The target is the biotin carboxyl carrier protein of Clostridium acetyl-CoA carboxylase, the subunit that ferries biotin between the enzyme's active sites. The site in question spans a helix near its N-terminus, several strands and neighboring loops.

Target sequence: MINISDLEKILEIVEKHNISHFEFEQEKSKVIIDKENSKKCDLNNEDVYNEQDKKMINLKEDNKESDVQKIYIKSELAGTFYIRKEEGAEEFVKLHDVINENTVVGLIEVMKLFNEVESGINGEVIDILVKDGDFVEYGQPLFEIKPI

Starting minibinder, 75 residues: SYEIEYKRITVEEDKNGELELSIELRVKSDDVTKVALEVIDRALIMAKYHPRVKYINLYVENEKGDEVTIRVTLN

The two are predicted to dock like this:
């Protein structure tokens, strides 16, 4: 049963964040809140466009003699990266390990919640681009993989 | 506060390039609603830094079989 106190918290969350649809469901109760506001266009008569979606990081590497196709395992979340399950544990993967798409290669801590990072790729680890405890951003390369 | 017995976090990308964040928790709390509201509030704060995240799904249960589901669509 949802009580009034929980409903007040739900309303607070909905007002606090920029969301269009919030649905809360428990055994005997369902709350649906739809906000009609689809635009937050505070248009100052500047036709300024936030075209800052272009964040291109040129990945330049020294091509010595390789036709190796380089691909990366990238972070799906922003947070703190850990290459091992806990202090003192073995690393999930090491350089030159052969991994498959379901191999867990690390953890990302987001708001005190740990998320396993799966490889998503069959291949060999040829470089580890982050260190235990580093903050990583969404889309940041974590591992360089030689596909197989 | 609560102890987390189990969690799973996944991110899926749809054909429009938008991301769906799914959080599944099993907790040692008698008040799963309180836990769910705390977690969704934190997830929404994080989503401010991830503009491709369009949907957040949260499922929280305890060992007594109490469960809460929250589904959010972001602007």
């Amino acid at each position: 049963m949802i009580n009034i106190s929980d409903l007040e918290k739900i309303l607070e969350i909905v007002e606090k964040h920029n969301i269009s649809h919030f649905e809360f469901e428990q055994e005997k109760s369902k709350v649906i809140i739809d906000k009609e506001n689809s635009k937050k266009c505070d248009l100052n008569n500047e036709d300024v466009y936030n075209e800052q979606d272009k964040k291109m990081i040129n990945l330049k590497e020294d091509n010595k003699e390789s036709d190796v196709q380089k691909i990366y395992i990238k972070s799906e979340l922003a947070g703190t990266f850990y290459i091992r399950k806990e202090e003192g544990a073995e690393e999930f993967v090491k350089l030159h390990d052969v991994i498959n798409e379901n191999t867990v290669v690390g953890l990302i801590e987001v708001m005190k919640l740990f998320n396993e990072v799966e490889s998503g790729i069959n291949g060999e680890v040829i470089d580890i681009l982050v260190k235990d405890g580093d903050f990583v951003e969404y889309g940041q390369p974590l591992f360089e993989i030689k596909p197989i | 506060s609560y102890e987390i017995e189990y969690k799973r976090i996944t991110v899926e990308e749809d054909k429009n390039g938008e991301l769906e964040l799914s959080i599944e928790l099993r907790v040692k709390s008698d008040d799963v609603t309180k836990v769910a509201l705390e977690v969704i509030d934190r997830a929404l704060i994080m989503a401010k830094y991830h503009p491709r995240v369009k949907y957040i799904n949260l499922y929280v249960e305890n060992e007594k079989g109490d469960e809460v589901t929250i589904r959010v669509t972001l602007n």

The structures and binding effects described here may be plausible, but they are computed, not measured. Each step makes replacements in the binder, working from the best design so far, the parent.

Problem: What does changing His50 to Gln do?

Solution: Predicted affinity increases, and this becomes the parent. The starting design has no reliable pose, whereas loop residue Gln50 now rests against target Ala78. With no earlier pose to compare, the reason is uncertain.

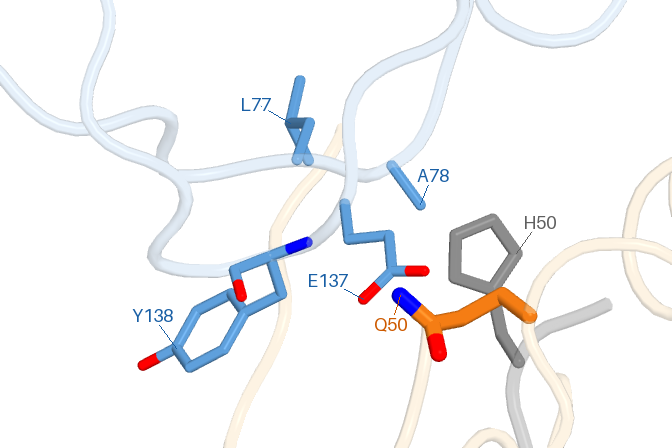
His50 to Gln near target Ala78, with the old side chain gray, the new one orange and target residues blue. Dashes in these pictures mark polar contacts in a single prediction; a bond that most other predictions lack is treated as absent in the text.

Problem: How does Lys fare in place of Leu21, in the second strand?

Solution: Leu21 to Lys is predicted to be tolerated, and the parent stays. Leucine has no consistent target contact, and lysine only grazes target Glu76 and Leu77. The pose shifts: binder Asn75 gains a hydrogen bond to target Ser38, while the first strand loses contacts with target Leu113 and Phe114, perhaps an even trade.

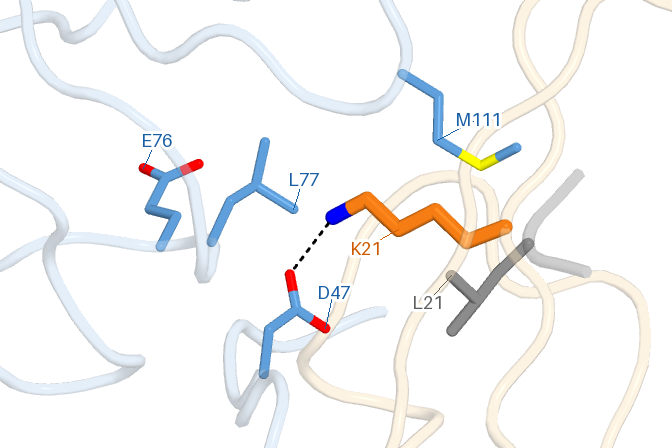
Leu21 to Lys near target Glu76 and Leu77.

Problem: What about Lys7 to Arg, in the first strand?

Solution: Predicted binding is about the same, so lysine stays. Both side chains lie against target Leu113, but arginine loses contact with target Phe114, including a hydrogen bond to its backbone. Some nearby packing also disappears, apparently at little cost.

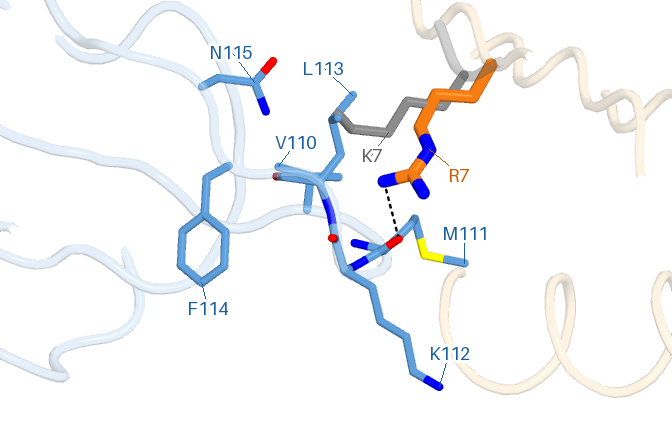
Lys7 to Arg beside target Leu113 and Phe114.

Problem: What happens with Arg42 to Phe in the helix, plus Thr69 to Arg and Val72 to Gln in the fourth strand?

Solution: The combination is predicted to be severely damaging and is dropped. In the parent, Arg42 touches target Met111 and Lys112, Thr69 pairs backbones with target Glu25, and Val72 nestles against target Ile19 and Phe22. The variant has no dependable pose. Polar glutamine may suit that greasy patch poorly, but no replacement can be blamed alone.

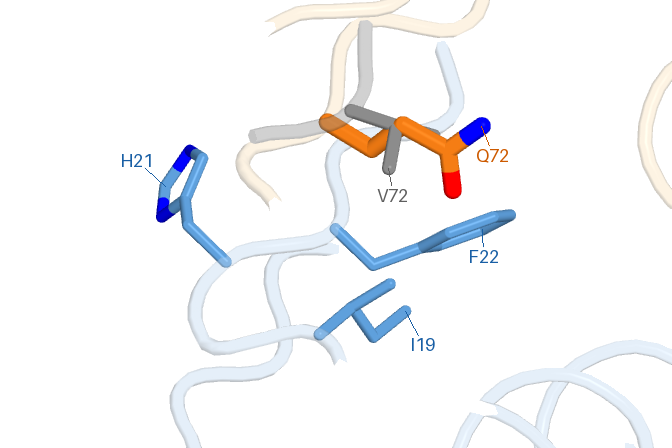
Val72 to Gln with target Ile19 and Phe22.

Problem: How does the helix take Met46 to Tyr?

Solution: The design is predicted to bind much more tightly and becomes the parent. Methionine only brushes target Met111 and Phe135. Tyrosine packs against target Val110 and Met111 and hydrogen-bonds to the backbone of target Ala78. A ring tipped with a hydroxyl plausibly suits this spot, where nonpolar side chains adjoin an available backbone group.

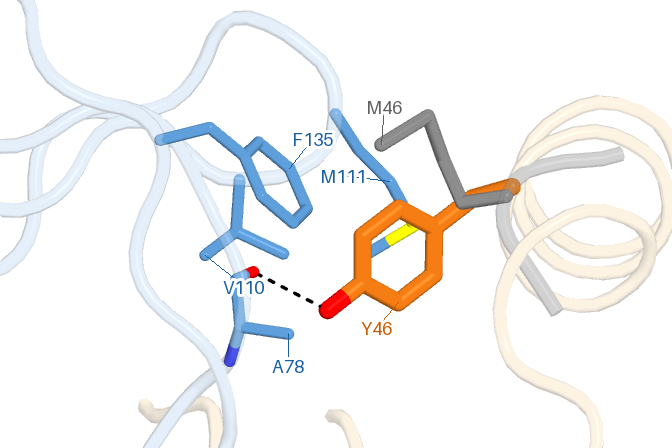
Met46 to Tyr among target Ala78, Val110 and Met111.

Problem: What follows from Lys34 to Glu, Tyr46 to Met and Gln50 to His together?

Solution: Predicted affinity decreases sharply, and the parent stands. Helix position 34 has no lasting target contact either way, and position 50 touches only lightly. Losing tyrosine's packing and hydrogen bond is a likely cause, although both earlier gains are reversed at once.

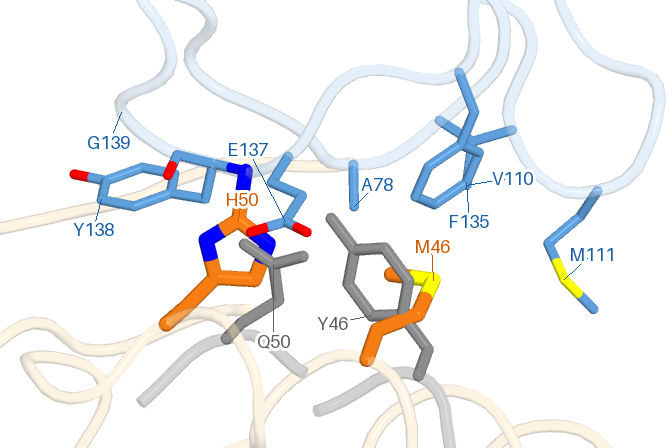
Tyr46 to Met and Gln50 to His near target Ala78, Met111 and Phe135.

Problem: Does Asn16 to Tyr, in a loop, make a difference?

Solution: It is predicted to be neutral and is not kept. Neither side chain steadily engages the target.

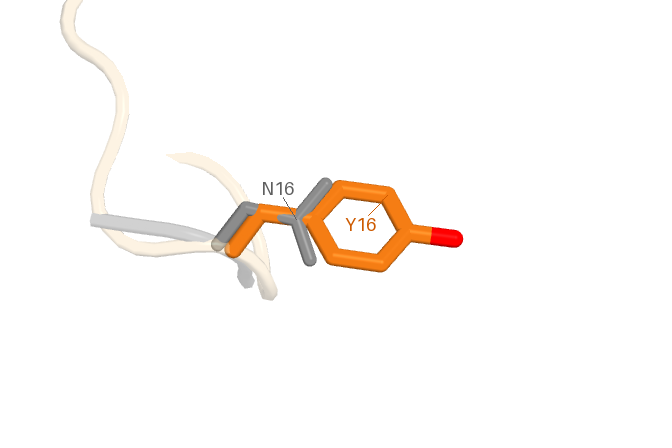
Asn16 to Tyr, with no target residue close enough to draw.

Problem: What if the helix carries Leu37 to Phe, Asp41 to His and Leu44 to Met?

Solution: This variant is predicted to bind far more weakly and is set aside. Phe37 keeps leucine's contacts and adds target Asp6, while Met44 still meets target His17 and Ile19. Asp41, however, has a salt bridge to target Lys16, a hydrogen bond to target His17 and packing with target Ile13, all reduced to a faint touch on target His17. The lost negative charge is a reasonable suspect, though it is not tested separately.

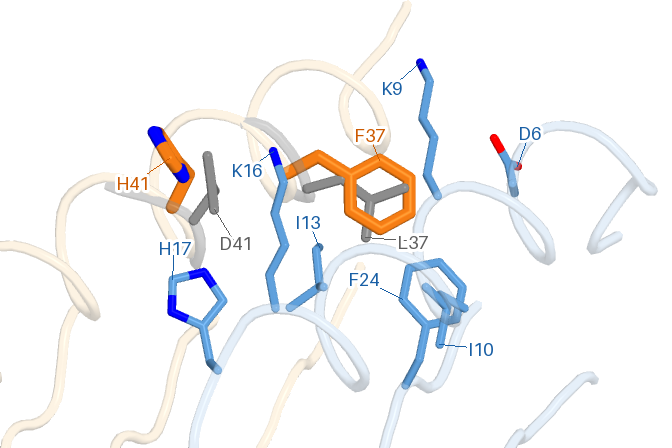
Leu37 to Phe and Asp41 to His facing target Ile13, Lys16 and His17.

Problem: How do the strand replacements Ile9 to Val, Glu67 to Ser and Leu74 to Asn fare?

Solution: Together they are predicted to be damaging, so none is kept. Position 9 trades target Leu113 for target Leu77, and positions 67 and 74 remain marginal contacts. Binder Thr73 also loses a hydrogen bond from its backbone to target Ser20. Changes in either strand could contribute.

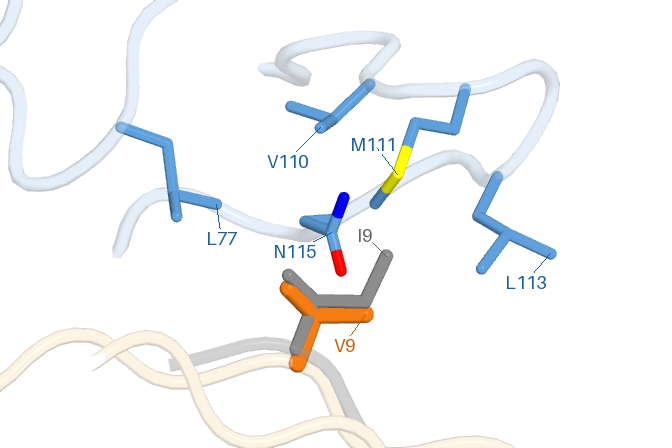
Ile9 to Val near target Leu77 and Leu113.

Problem: What is the effect of Glu13 to Met, in the first strand?

Solution: Predicted affinity decreases, and glutamate stays. Glu13 leans on target Tyr138, whereas methionine finds no stable partner, and binder Val11 loses target Leu77. The more hydrophobic side chain seems to leave this strand less well seated.

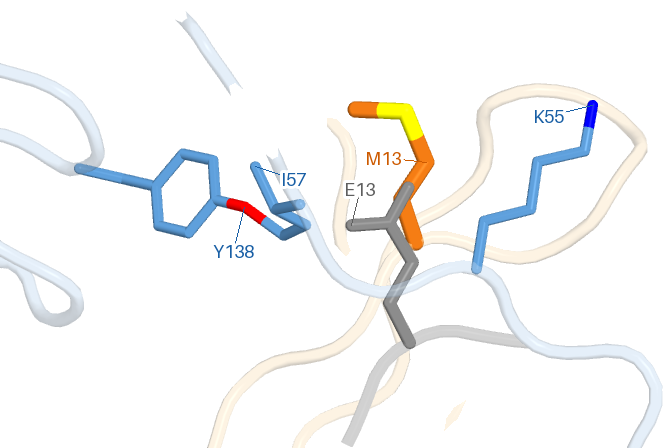
Glu13 to Met near target Tyr138.

Problem: And Tyr46 to Thr?

Solution: Much weaker binding is predicted, so tyrosine remains. Threonine touches target Phe135 but gives up tyrosine's contacts with target Ala78, Val110 and Met111, and new packing by its neighbors does not compensate. It has a hydroxyl too, but probably lacks the reach.

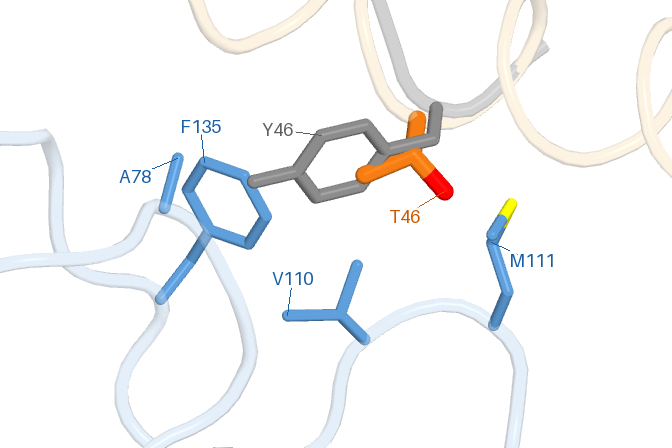
Tyr46 to Thr among target Ala78, Val110, Met111 and Phe135.

Problem: What comes of combining Val11 to Leu, Asn16 to Tyr and Thr33 to Ile?

Solution: The set is predicted to be advantageous, and all three enter the parent. In the first strand, Leu11 keeps valine's contacts with target Leu77 and Tyr138, while Tyr16 stays off the interface. In the helix, Ile33 retains target Asp6 and Phe24 and adds target Gln26. Fuller nonpolar packing at 11 or 33 may be responsible, but their effects are not separated.

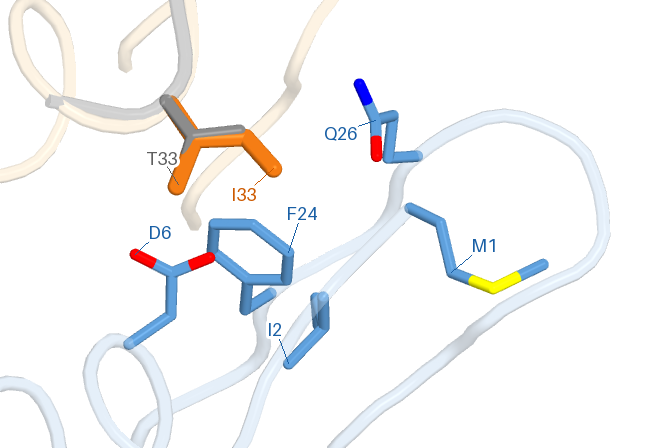
Thr33 to Ile beside target Asp6, Phe24 and Gln26.

Problem: How does a loop replacement, Arg52 to Lys, turn out?

Solution: The design is predicted to bind more weakly, so arginine is retained. Arg52 skims target Tyr138, and lysine makes no regular contact. So small a difference does not clearly explain the loss.

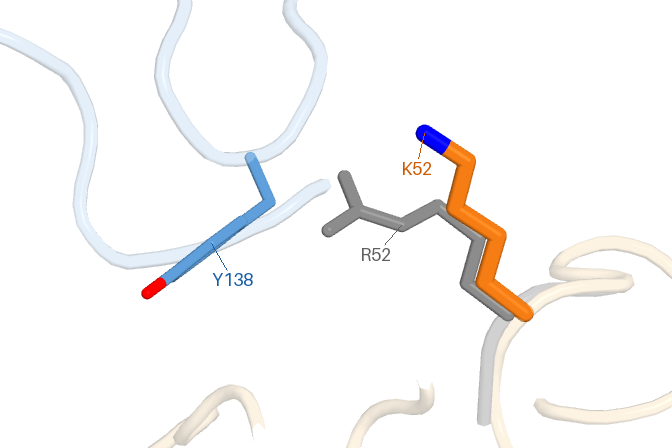
Arg52 to Lys near target Tyr138.

Problem: What does Glu13 to Val do?

Solution: It is predicted to be damaging and is discarded. Valine sits against target Tyr138, which glutamate only grazes in this parent, and binder Ile9 gains target Met111. These added contacts do not account for the outcome.

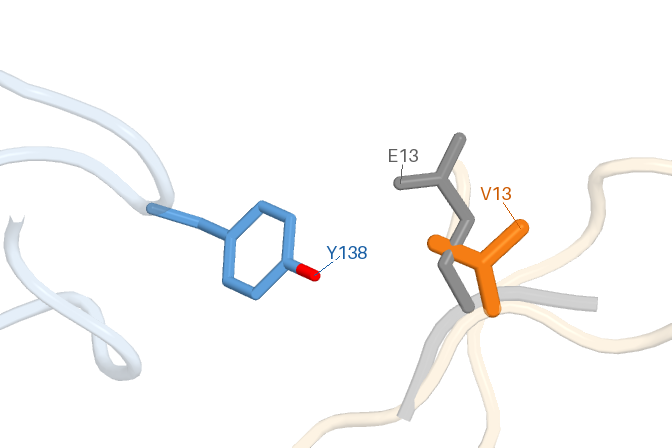
Glu13 to Val beside target Tyr138.

Problem: What about Thr73 to Ile, in the fourth strand?

Solution: Predicted affinity is essentially unchanged, and the parent stays. Isoleucine adds packing with target His21 and preserves the backbone hydrogen bonds to target Ser20 and His21. Strand pairing runs through the main chain, which may explain the tolerance.

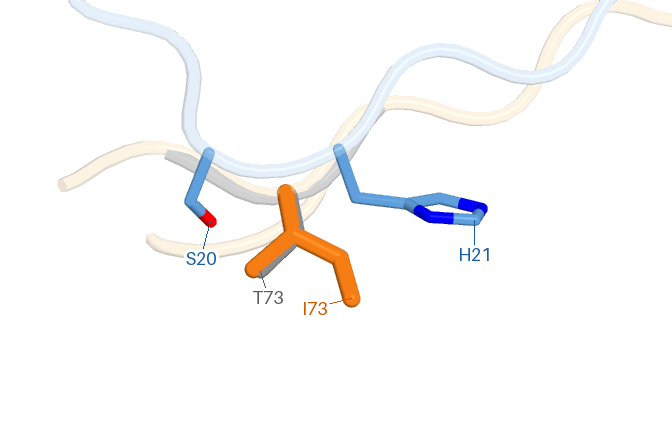
Thr73 to Ile alongside target Ser20 and His21.

Problem: How does the binder respond to Lys7 to His?

Solution: Tighter binding is predicted, making this the parent. Histidine keeps the packing with target Leu113 and the hydrogen bond to the backbone of target Phe114, and adds a hydrogen bond to target Asn115. Its ring can both donate and accept such bonds, which may suit this polar edge. Elsewhere, binder Arg71 gains a salt bridge to target Glu25.

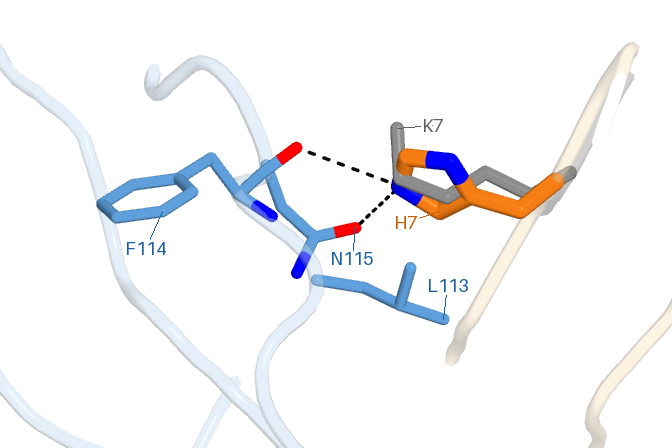
Lys7 to His with target Leu113, Phe114 and Asn115.

Problem: What happens with Leu44 to Lys, in the helix?

Solution: Predicted affinity decreases, and leucine is kept. Its packing against target His17 and Ile19 gives way to a hydrogen bond to the backbone of target His17, and the pose shifts, rearranging contacts along the helix. That bond apparently cannot repay the lost nonpolar contact.

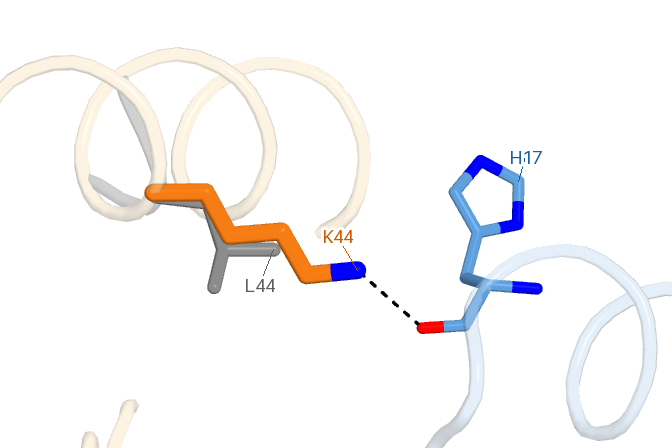
Leu44 to Lys near target His17, with the old binder laid onto the new pose.

The best design overall carries Lys7 to His, Val11 to Leu, Asn16 to Tyr, Thr33 to Ile, Met46 to Tyr and His50 to Gln. It is predicted to bind far more tightly than the start, with a confidently modelled interface.

Final sequence: SYEIEYHRITLEEDKYGELELSIELRVKSDDVIKVALEVIDRALIYAKYQPRVKYINLYVENEKGDEVTIRVTLN

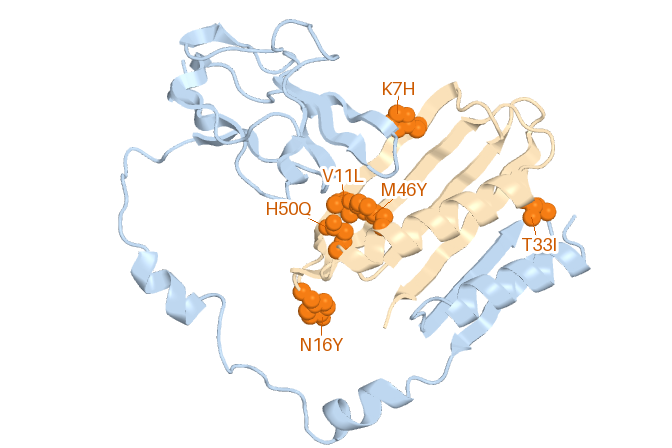
The final complex, with the target pale blue, the binder pale orange and side chains that differ from the start as orange spheres.

For this target, the predictions favor tyrosine at binder position 46, packing against target Val110 and Met111 while reaching the backbone of target Ala78. They prefer histidine at 7, beside target Leu113 to Asn115, and glutamine over histidine at 50. The favored helix presents aliphatic side chains at 33, 37 and 44, with aspartate at 41 facing target Lys16 and His17. Binder Ile9 and Leu11 supply nonpolar packing from the first strand, while the fourth pairs backbones with the target and sets Val72 against target Ile19 and Phe22. Support for positions 9, 11, 33, 37, 41 and 72 comes only from contacts and grouped replacements.

The predictions argue against methionine or threonine at 46, lysine at 44 or 52, and methionine or valine in place of Glu13, even where the replacement makes a new contact.